# Tuning a nanobody against clostridial Protein veg

Target, Protein veg from Clostridia: MIKPTKNIADIKQMVKACSYKHVAVRVNLGRNKILSYSGVLSGIYPALFTVKPDDTDFLGKTAYSYSDVLCGSVKIKQIQ

Starting nanobody (VHH): QVQLVESGGGLVQAGGSLRLSCGASGTTEIPYKMGWYRQASGKQRELVASILVVGFEDYADSVKGRFTISRDNAKNTVYLQMNSLKPEDTAVYYCKASLRLHGRAYKYWGQGTQVTVSS

A model of the two together, with the target as the first chain:
Amino acid sequence: MIKPTKNIADIKQMVKACSYKHVAVRVNLGRNKILSYSGVLSGIYPALFTVKPDDTDFLGKTAYSYSDVLCGSVKIKQIQ
Amino acid sequence: QVQLVESGGGLVQAGGSLRLSCGASGTTEIPYKMGWYRQASGKQRELVASILVVGFEDYADSVKGRFTISRDNAKNTVYLQMNSLKPEDTAVYYCKASLRLHGRAYKYWGQGTQVTVSS
């Protein structure tokens, strides 16, 4: 059996470690569309987490599932 | 006080290339975001490209595949490589940097550098 490099529990732990920290977010929207922004990881919930954007006029999606991170559609890095 | 200084603008023929540079001085903090905006005569200022300190990039649709943003965090400098230039790229290009100081976010603008693309 090929062991996965990451799983949902690992992703939840990583996101929890970034709680209330300044983060960079990259979202693959499909069809060669990539969106990147920075913000504060503002909420952690059982099925999803939220980011409050630094830019108050940001209009994109700011809530993501842990599966989005696992599959690579969303990438989160701590800024600091 | 934080200052941004753009360089590298000029006159170039359509299909040509230019490289813009913008250095940030007056702070020891690395900007969490740097970017380029442009304003053509009679139009609103628009985002061209931005790059986060972690290396994540964002581009306007009109420049994807032709422009490349990069940064050197040690020099607090952002670059914009502009290839396959079109007359529609003619504008004043402004550098922007976003910093956090004592938990507060501050945004700074450069004075702008003119880019003119002749047909």

The site lies mostly on the target's β-strands, and the nanobody reads it chiefly through CDR2. Binder F56 lies across target A24, V25, R26, K75 and K77, while binder L52 covers target A24, Y37 and S38. Between them, V53 rests on target I79 and V54 on target A24 and K77. Binder E57 makes a backbone hydrogen bond to target S36. From CDR1, Y32 meets target H22, S38, D54 and I79, and from CDR3, R100 touches target H22 and forms a salt bridge with target D54.

The structures and binding effects here are computed estimates that only experiments could confirm. Numbering runs sequentially along each chain, without an antibody scheme. Each design is built on, and compared with, the best so far, called the template.

## 1. F56->S

With F56->S, the nanobody is predicted to bind far more weakly. The phenylalanine ring spans target A24, V25 and the long side chains of R26, K75 and K77. Serine probably leaves that patch uncovered, and no reliable complex emerges.

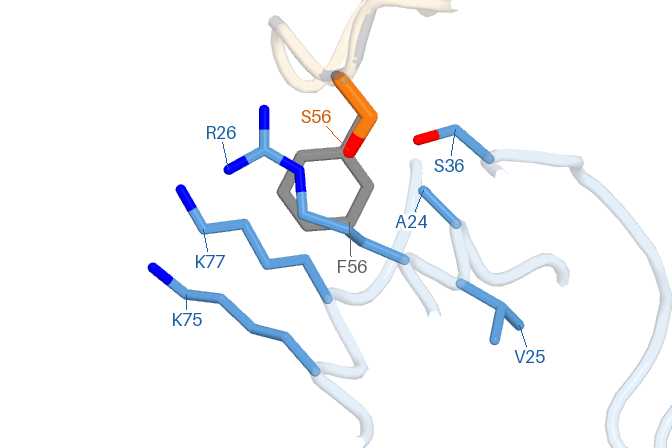
F56->S laid onto the template's pose, with the old side chain gray, the new one orange, and target residues including A24, R26 and K77 blue. These views use one predicted model apiece and draw its polar contacts as dashes; some don't hold up in repeat predictions, and the text doesn't count them.

## 2. L52->I/V54->T/F56->K

Predicted affinity decreases sharply for L52->I/V54->T/F56->K. The original residues converge on target A24, and the variant has no convincing placement. Lysine would bring positive charge toward target R26, K75 and K77, but the mutations' effects cannot be separated.

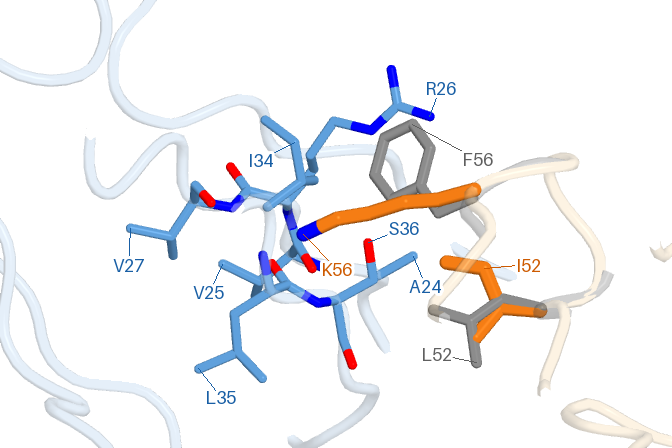
F56->K and L52->I overlaid on the template's pose, near target A24, R26 and S36.

## 3. V54->W

V54->W gives a large predicted loss. Valine fits against target A24 and K77, where an indole may simply be too big. With no dependable pose for the variant, crowding remains an inference.

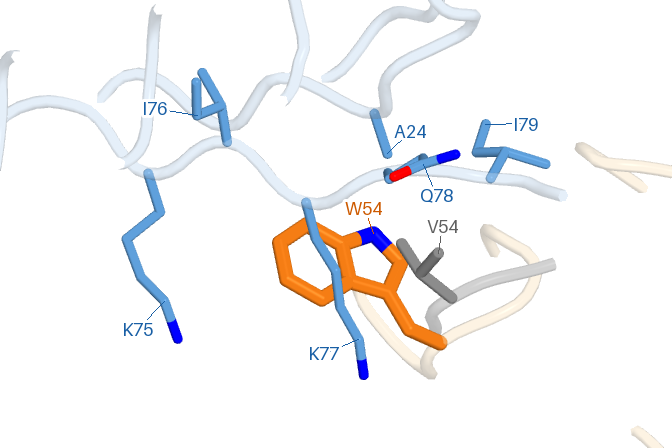
V54->W beside target A24, K77 and I79.

## 4. A105->N

The CDR3 mutation A105->N is predicted to make the nanobody bind more tightly. Alanine has no lasting contact, whereas the longer asparagine hydrogen-bonds to target D54. An amide donor suits that carboxylate and plausibly explains the gain. This design becomes the template.

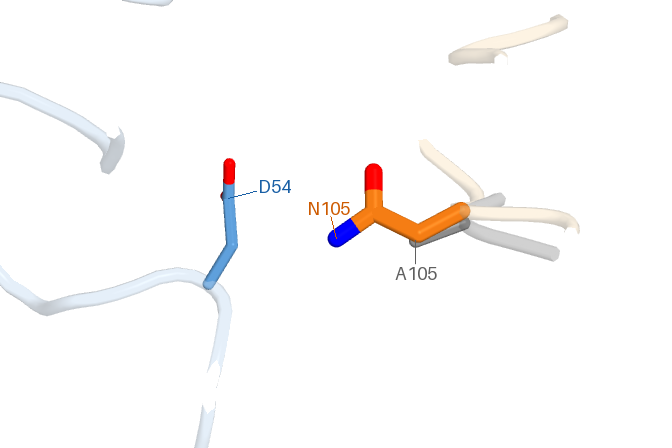
A105->N with target D54.

## 5. G55->F

A large predicted loss follows G55->F in CDR2. Neither residue engages the target consistently, but neighboring binder V54 loses its contact with target A24. Glycine may allow a loop shape that a bulky residue disturbs.

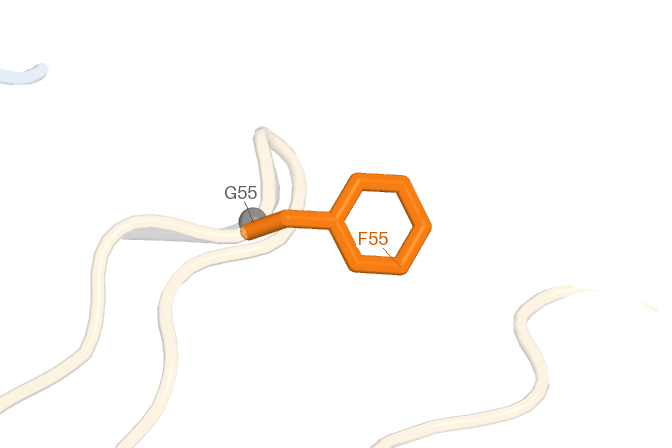
G55->F, with no target residue near enough to draw.

## 6. V54->A

For V54->A, predicted affinity decreases steeply. Alanine lacks the branches that valine offers to target A24 and K77, and the binding mode becomes uncertain. Taken with the tryptophan result, this suggests a narrow size preference.

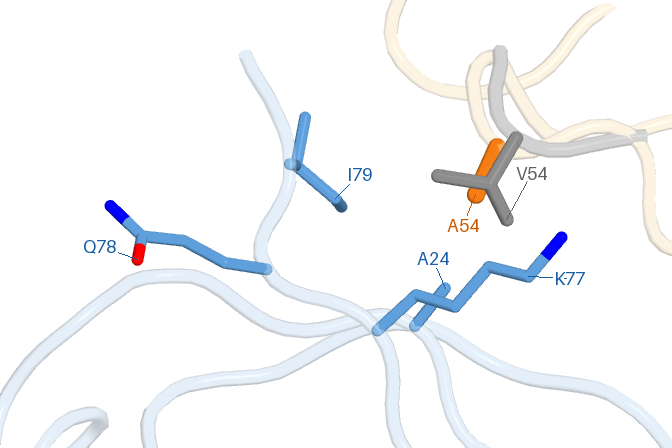
V54->A near target A24, K77 and I79.

## 7. G55->Y

The G55->Y design is predicted to bind more weakly, though the loss is smaller than with phenylalanine. Tyrosine only grazes target R26, and binder V54 again comes away from target A24. Both rings seem to cost the loop existing packing for little return.

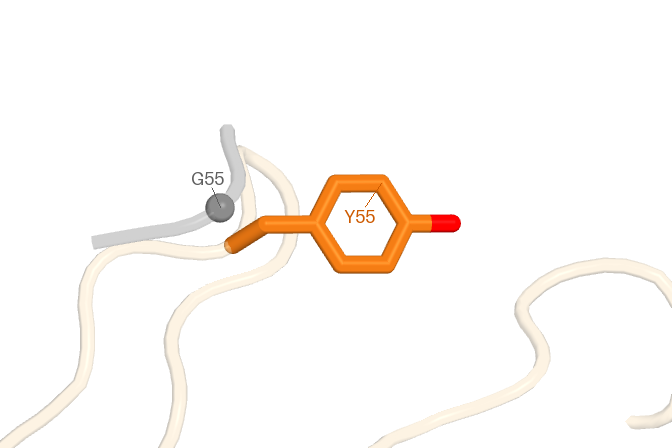
G55->Y, with no target residue within drawing distance.

## 8. V53->F

V53->F brings a large predicted loss. Valine sits against target I79, while the phenylalanine variant cannot be placed with confidence. Both are hydrophobic, so size or shape is the likelier problem.

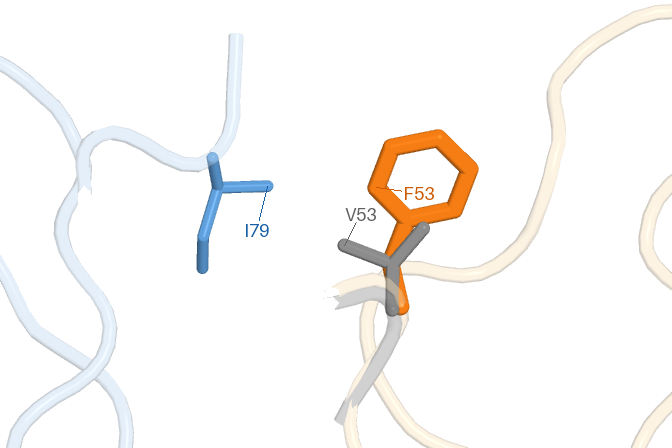
V53->F next to target I79.

## 9. L52->Y

Predicted affinity increases with L52->Y. Tyrosine keeps leucine's contacts with target A24, Y37 and S38 and extends to S36, suggesting that a broad ring covers this strand better.

The surroundings adjust too. Binder V54 gains a backbone hydrogen bond to target K77 and takes over packing against target I79 from binder V53. Binder Y32 trades packing against target D54 for a hydrogen bond, and binder K33 loses a salt bridge to target D55. Y52 joins N105 in the template.

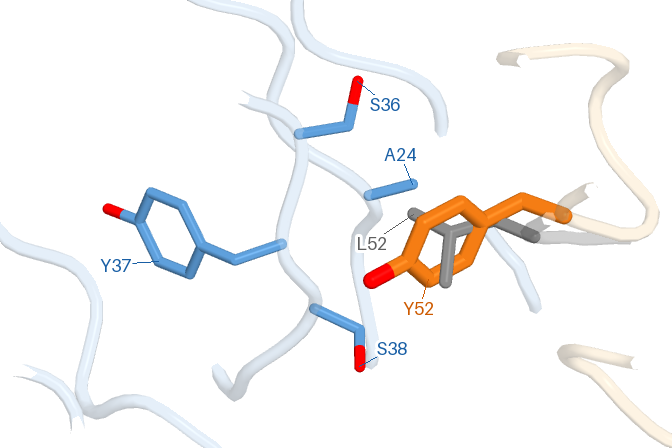
L52->Y with target A24, S36, Y37 and S38.

## 10. T28->S

T28->S leaves predicted affinity essentially unchanged. Neither side chain at this CDR1 position holds a target contact, so the missing methyl group seems to matter little. The template keeps T28.

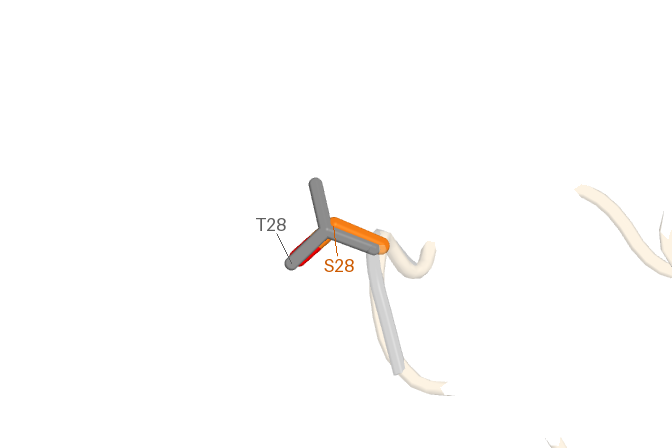
T28->S, with no target residue close enough to show.

## 11. Y52->P/D58->N/K107->H

The combination Y52->P/D58->N/K107->H is predicted to bind much more weakly. In the template, Y52 covers the target strand around Y37, D58 hydrogen-bonds to target S36, and K107 pairs with target D55. The variant has no trustworthy pose. Proline is a reasonable suspect because it removes the aromatic ring and constrains the backbone, but it is not tested alone.

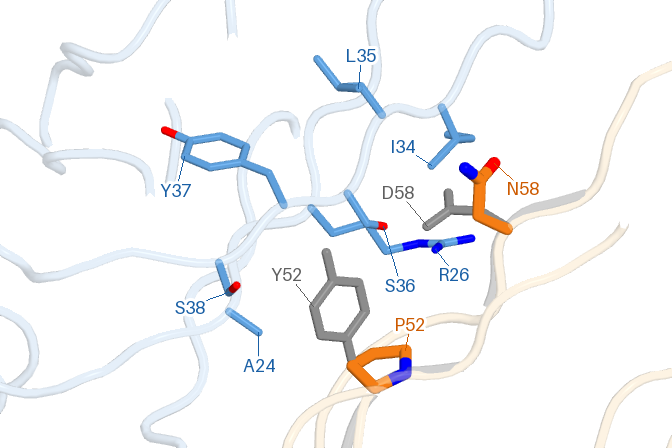
Y52->P and D58->N superimposed on the template's pose, near target A24, S36, Y37 and S38.

## 12. K33->L

Binder K33->L produces no clear predicted gain or loss. This CDR1 lysine has already lost its salt bridge to target D55, and leucine finds no stable partner either. The mutation is not adopted here.

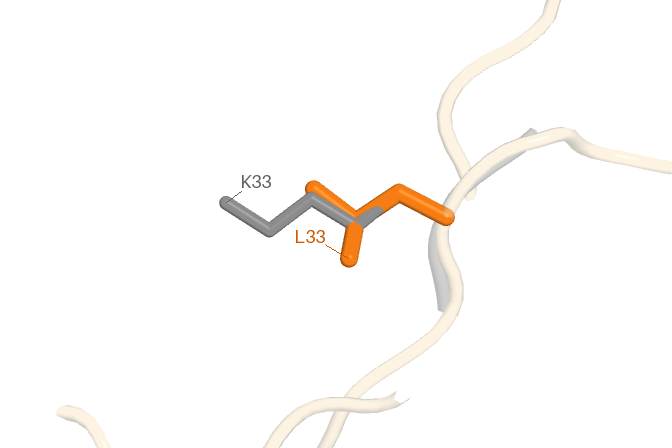
Binder K33->L, with no target residue in drawing range.

## 13. K107->H

With K107->H in CDR3, predicted affinity stays about level. The salt bridge to target D55 disappears, as does the hydrogen bond from binder Y32 to target D54. Such polar contacts may be worth little when water can replace them. The template is unchanged.

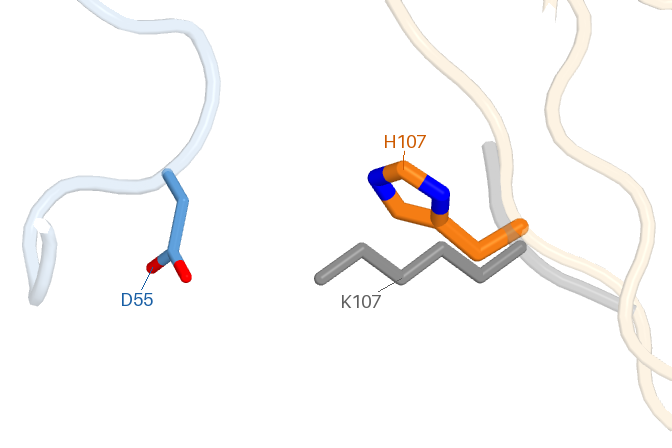
K107->H alongside target D55.

## 14. K33->L/D58->N/K107->H

Together, the binder mutations K33->L/D58->N/K107->H give a predicted gain. Like aspartate, N58 lies against target S36, but its hydrogen bond now goes to that residue's backbone. L33 and H107 have no persistent target contacts. Binder Y32 loses its packing with target S38 and its hydrogen bond to target D54, and binder N105 loses packing with D54 while still hydrogen-bonding to it.

Since the other two mutations are neutral individually, D58->N is the likeliest contributor, perhaps because an amide can donate as well as accept hydrogen bonds along a strand. It is not isolated, however, so the effect may need the combination. All three mutations enter the template.

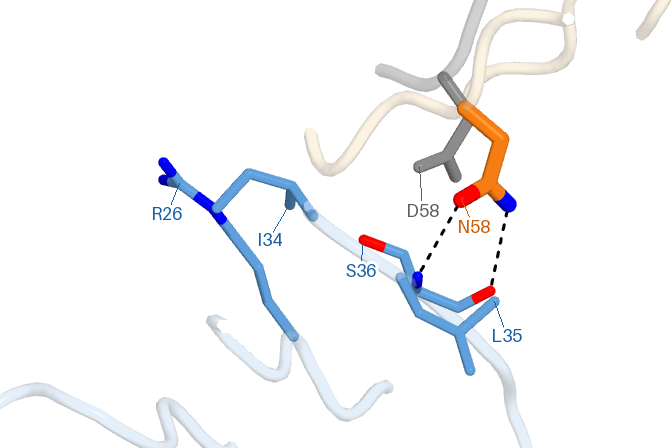
D58->N near target R26, I34, L35 and S36.

## 15. F56->Q

Predicted affinity decreases greatly with F56->Q, and no well-defined complex results. Glutamine has more reach than serine, but its flexible, polar side chain appears a poor substitute for a flat ring over target A24 and V25.

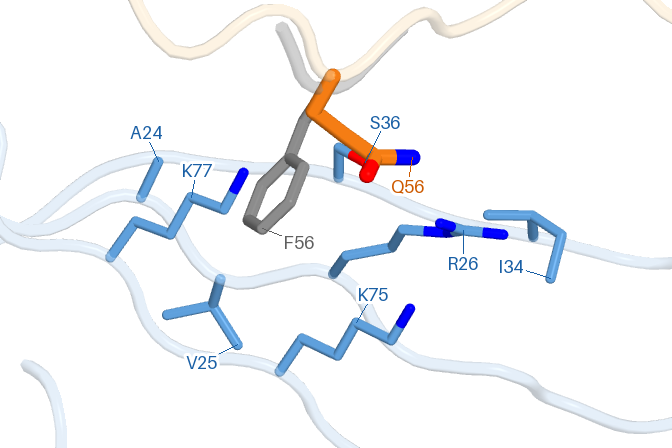
F56->Q placed on the template's pose, among target A24, V25, R26, K75 and K77.

## 16. V53->Y

V53->Y leads to a predicted loss. Valine now only brushes target I79. Tyrosine reaches target Q80, but binder V54 loses its own contact with I79. As with phenylalanine, a large ring here seems hard for the loop to accommodate, and V53 stays.

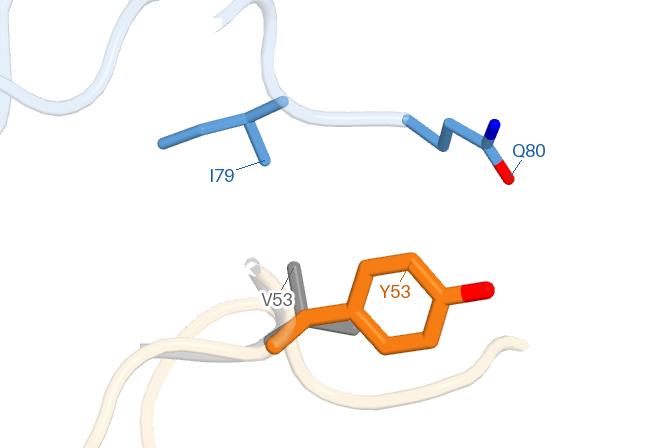
V53->Y with target I79 and Q80.

## 17. F56->Y

The F56->Y variant is predicted to bind more weakly. The ring retains target A24, V25, R26 and K77 but loses K75. Binder Y52 also leaves target A24, and binder V54 loses its backbone hydrogen bond to target K77. A regained salt bridge between binder R100 and target D54 does not compensate. The added hydroxyl probably shifts how CDR2 sits, and F56 stays.

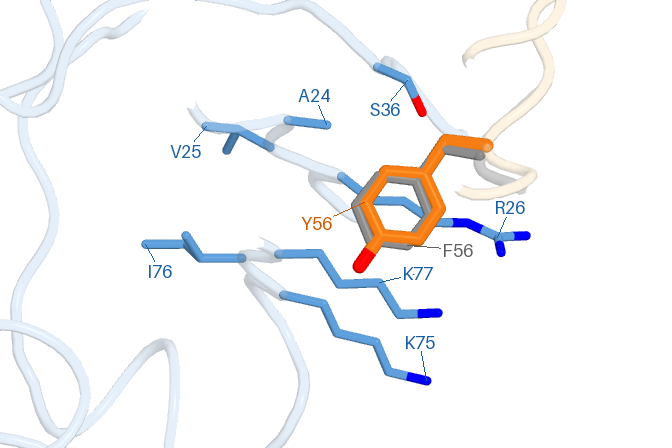
F56->Y among target A24, V25, R26, K75 and K77.

## The final design and what the target wants

The best overall is design 14: QVQLVESGGGLVQAGGSLRLSCGASGTTEIPYLMGWYRQASGKQRELVASIYVVGFENYADSVKGRFTISRDNAKNTVYLQMNSLKPEDTAVYYCKASLRLHGRNYHYWGQGTQVTVSS

It carries K33->L/L52->Y/D58->N/A105->N/K107->H and is predicted to bind far more tightly than the start, with a confidently modelled interface. The framework also approaches the target: binder D61 forms a salt bridge with target K33, although binder K64 puts a like charge near that same lysine.

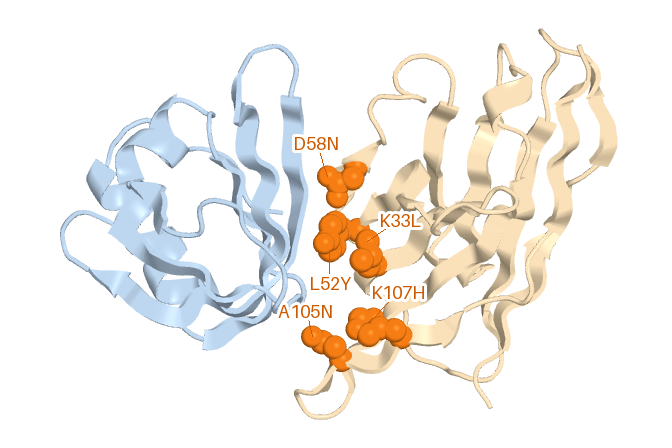
The final complex, with the target pale blue, the binder pale orange and side chains that differ from the start as orange spheres.

The predictions favor a closely fitted CDR2 on the target's strands. Binder position 56 prefers phenylalanine's nonpolar ring over the patch around target A24, and position 52 does best with tyrosine along target S36 to S38. Binder position 54 wants a valine-sized side chain against target K77 and I79, flanked by compact V53 and G55.

Around this core, the predictions favor asparagine at binder 105 for target D54 and, less certainly, at binder 58 for the backbone of target S36. Binder Y32 and R100 cover target H22, though neither is varied, while the binder lysines at 33 and 107 appear dispensable. The changes to avoid, on these predictions, are polar replacements at binder 56, even tyrosine, aromatic bulk at 53 or 55, and a much larger or smaller residue at 54.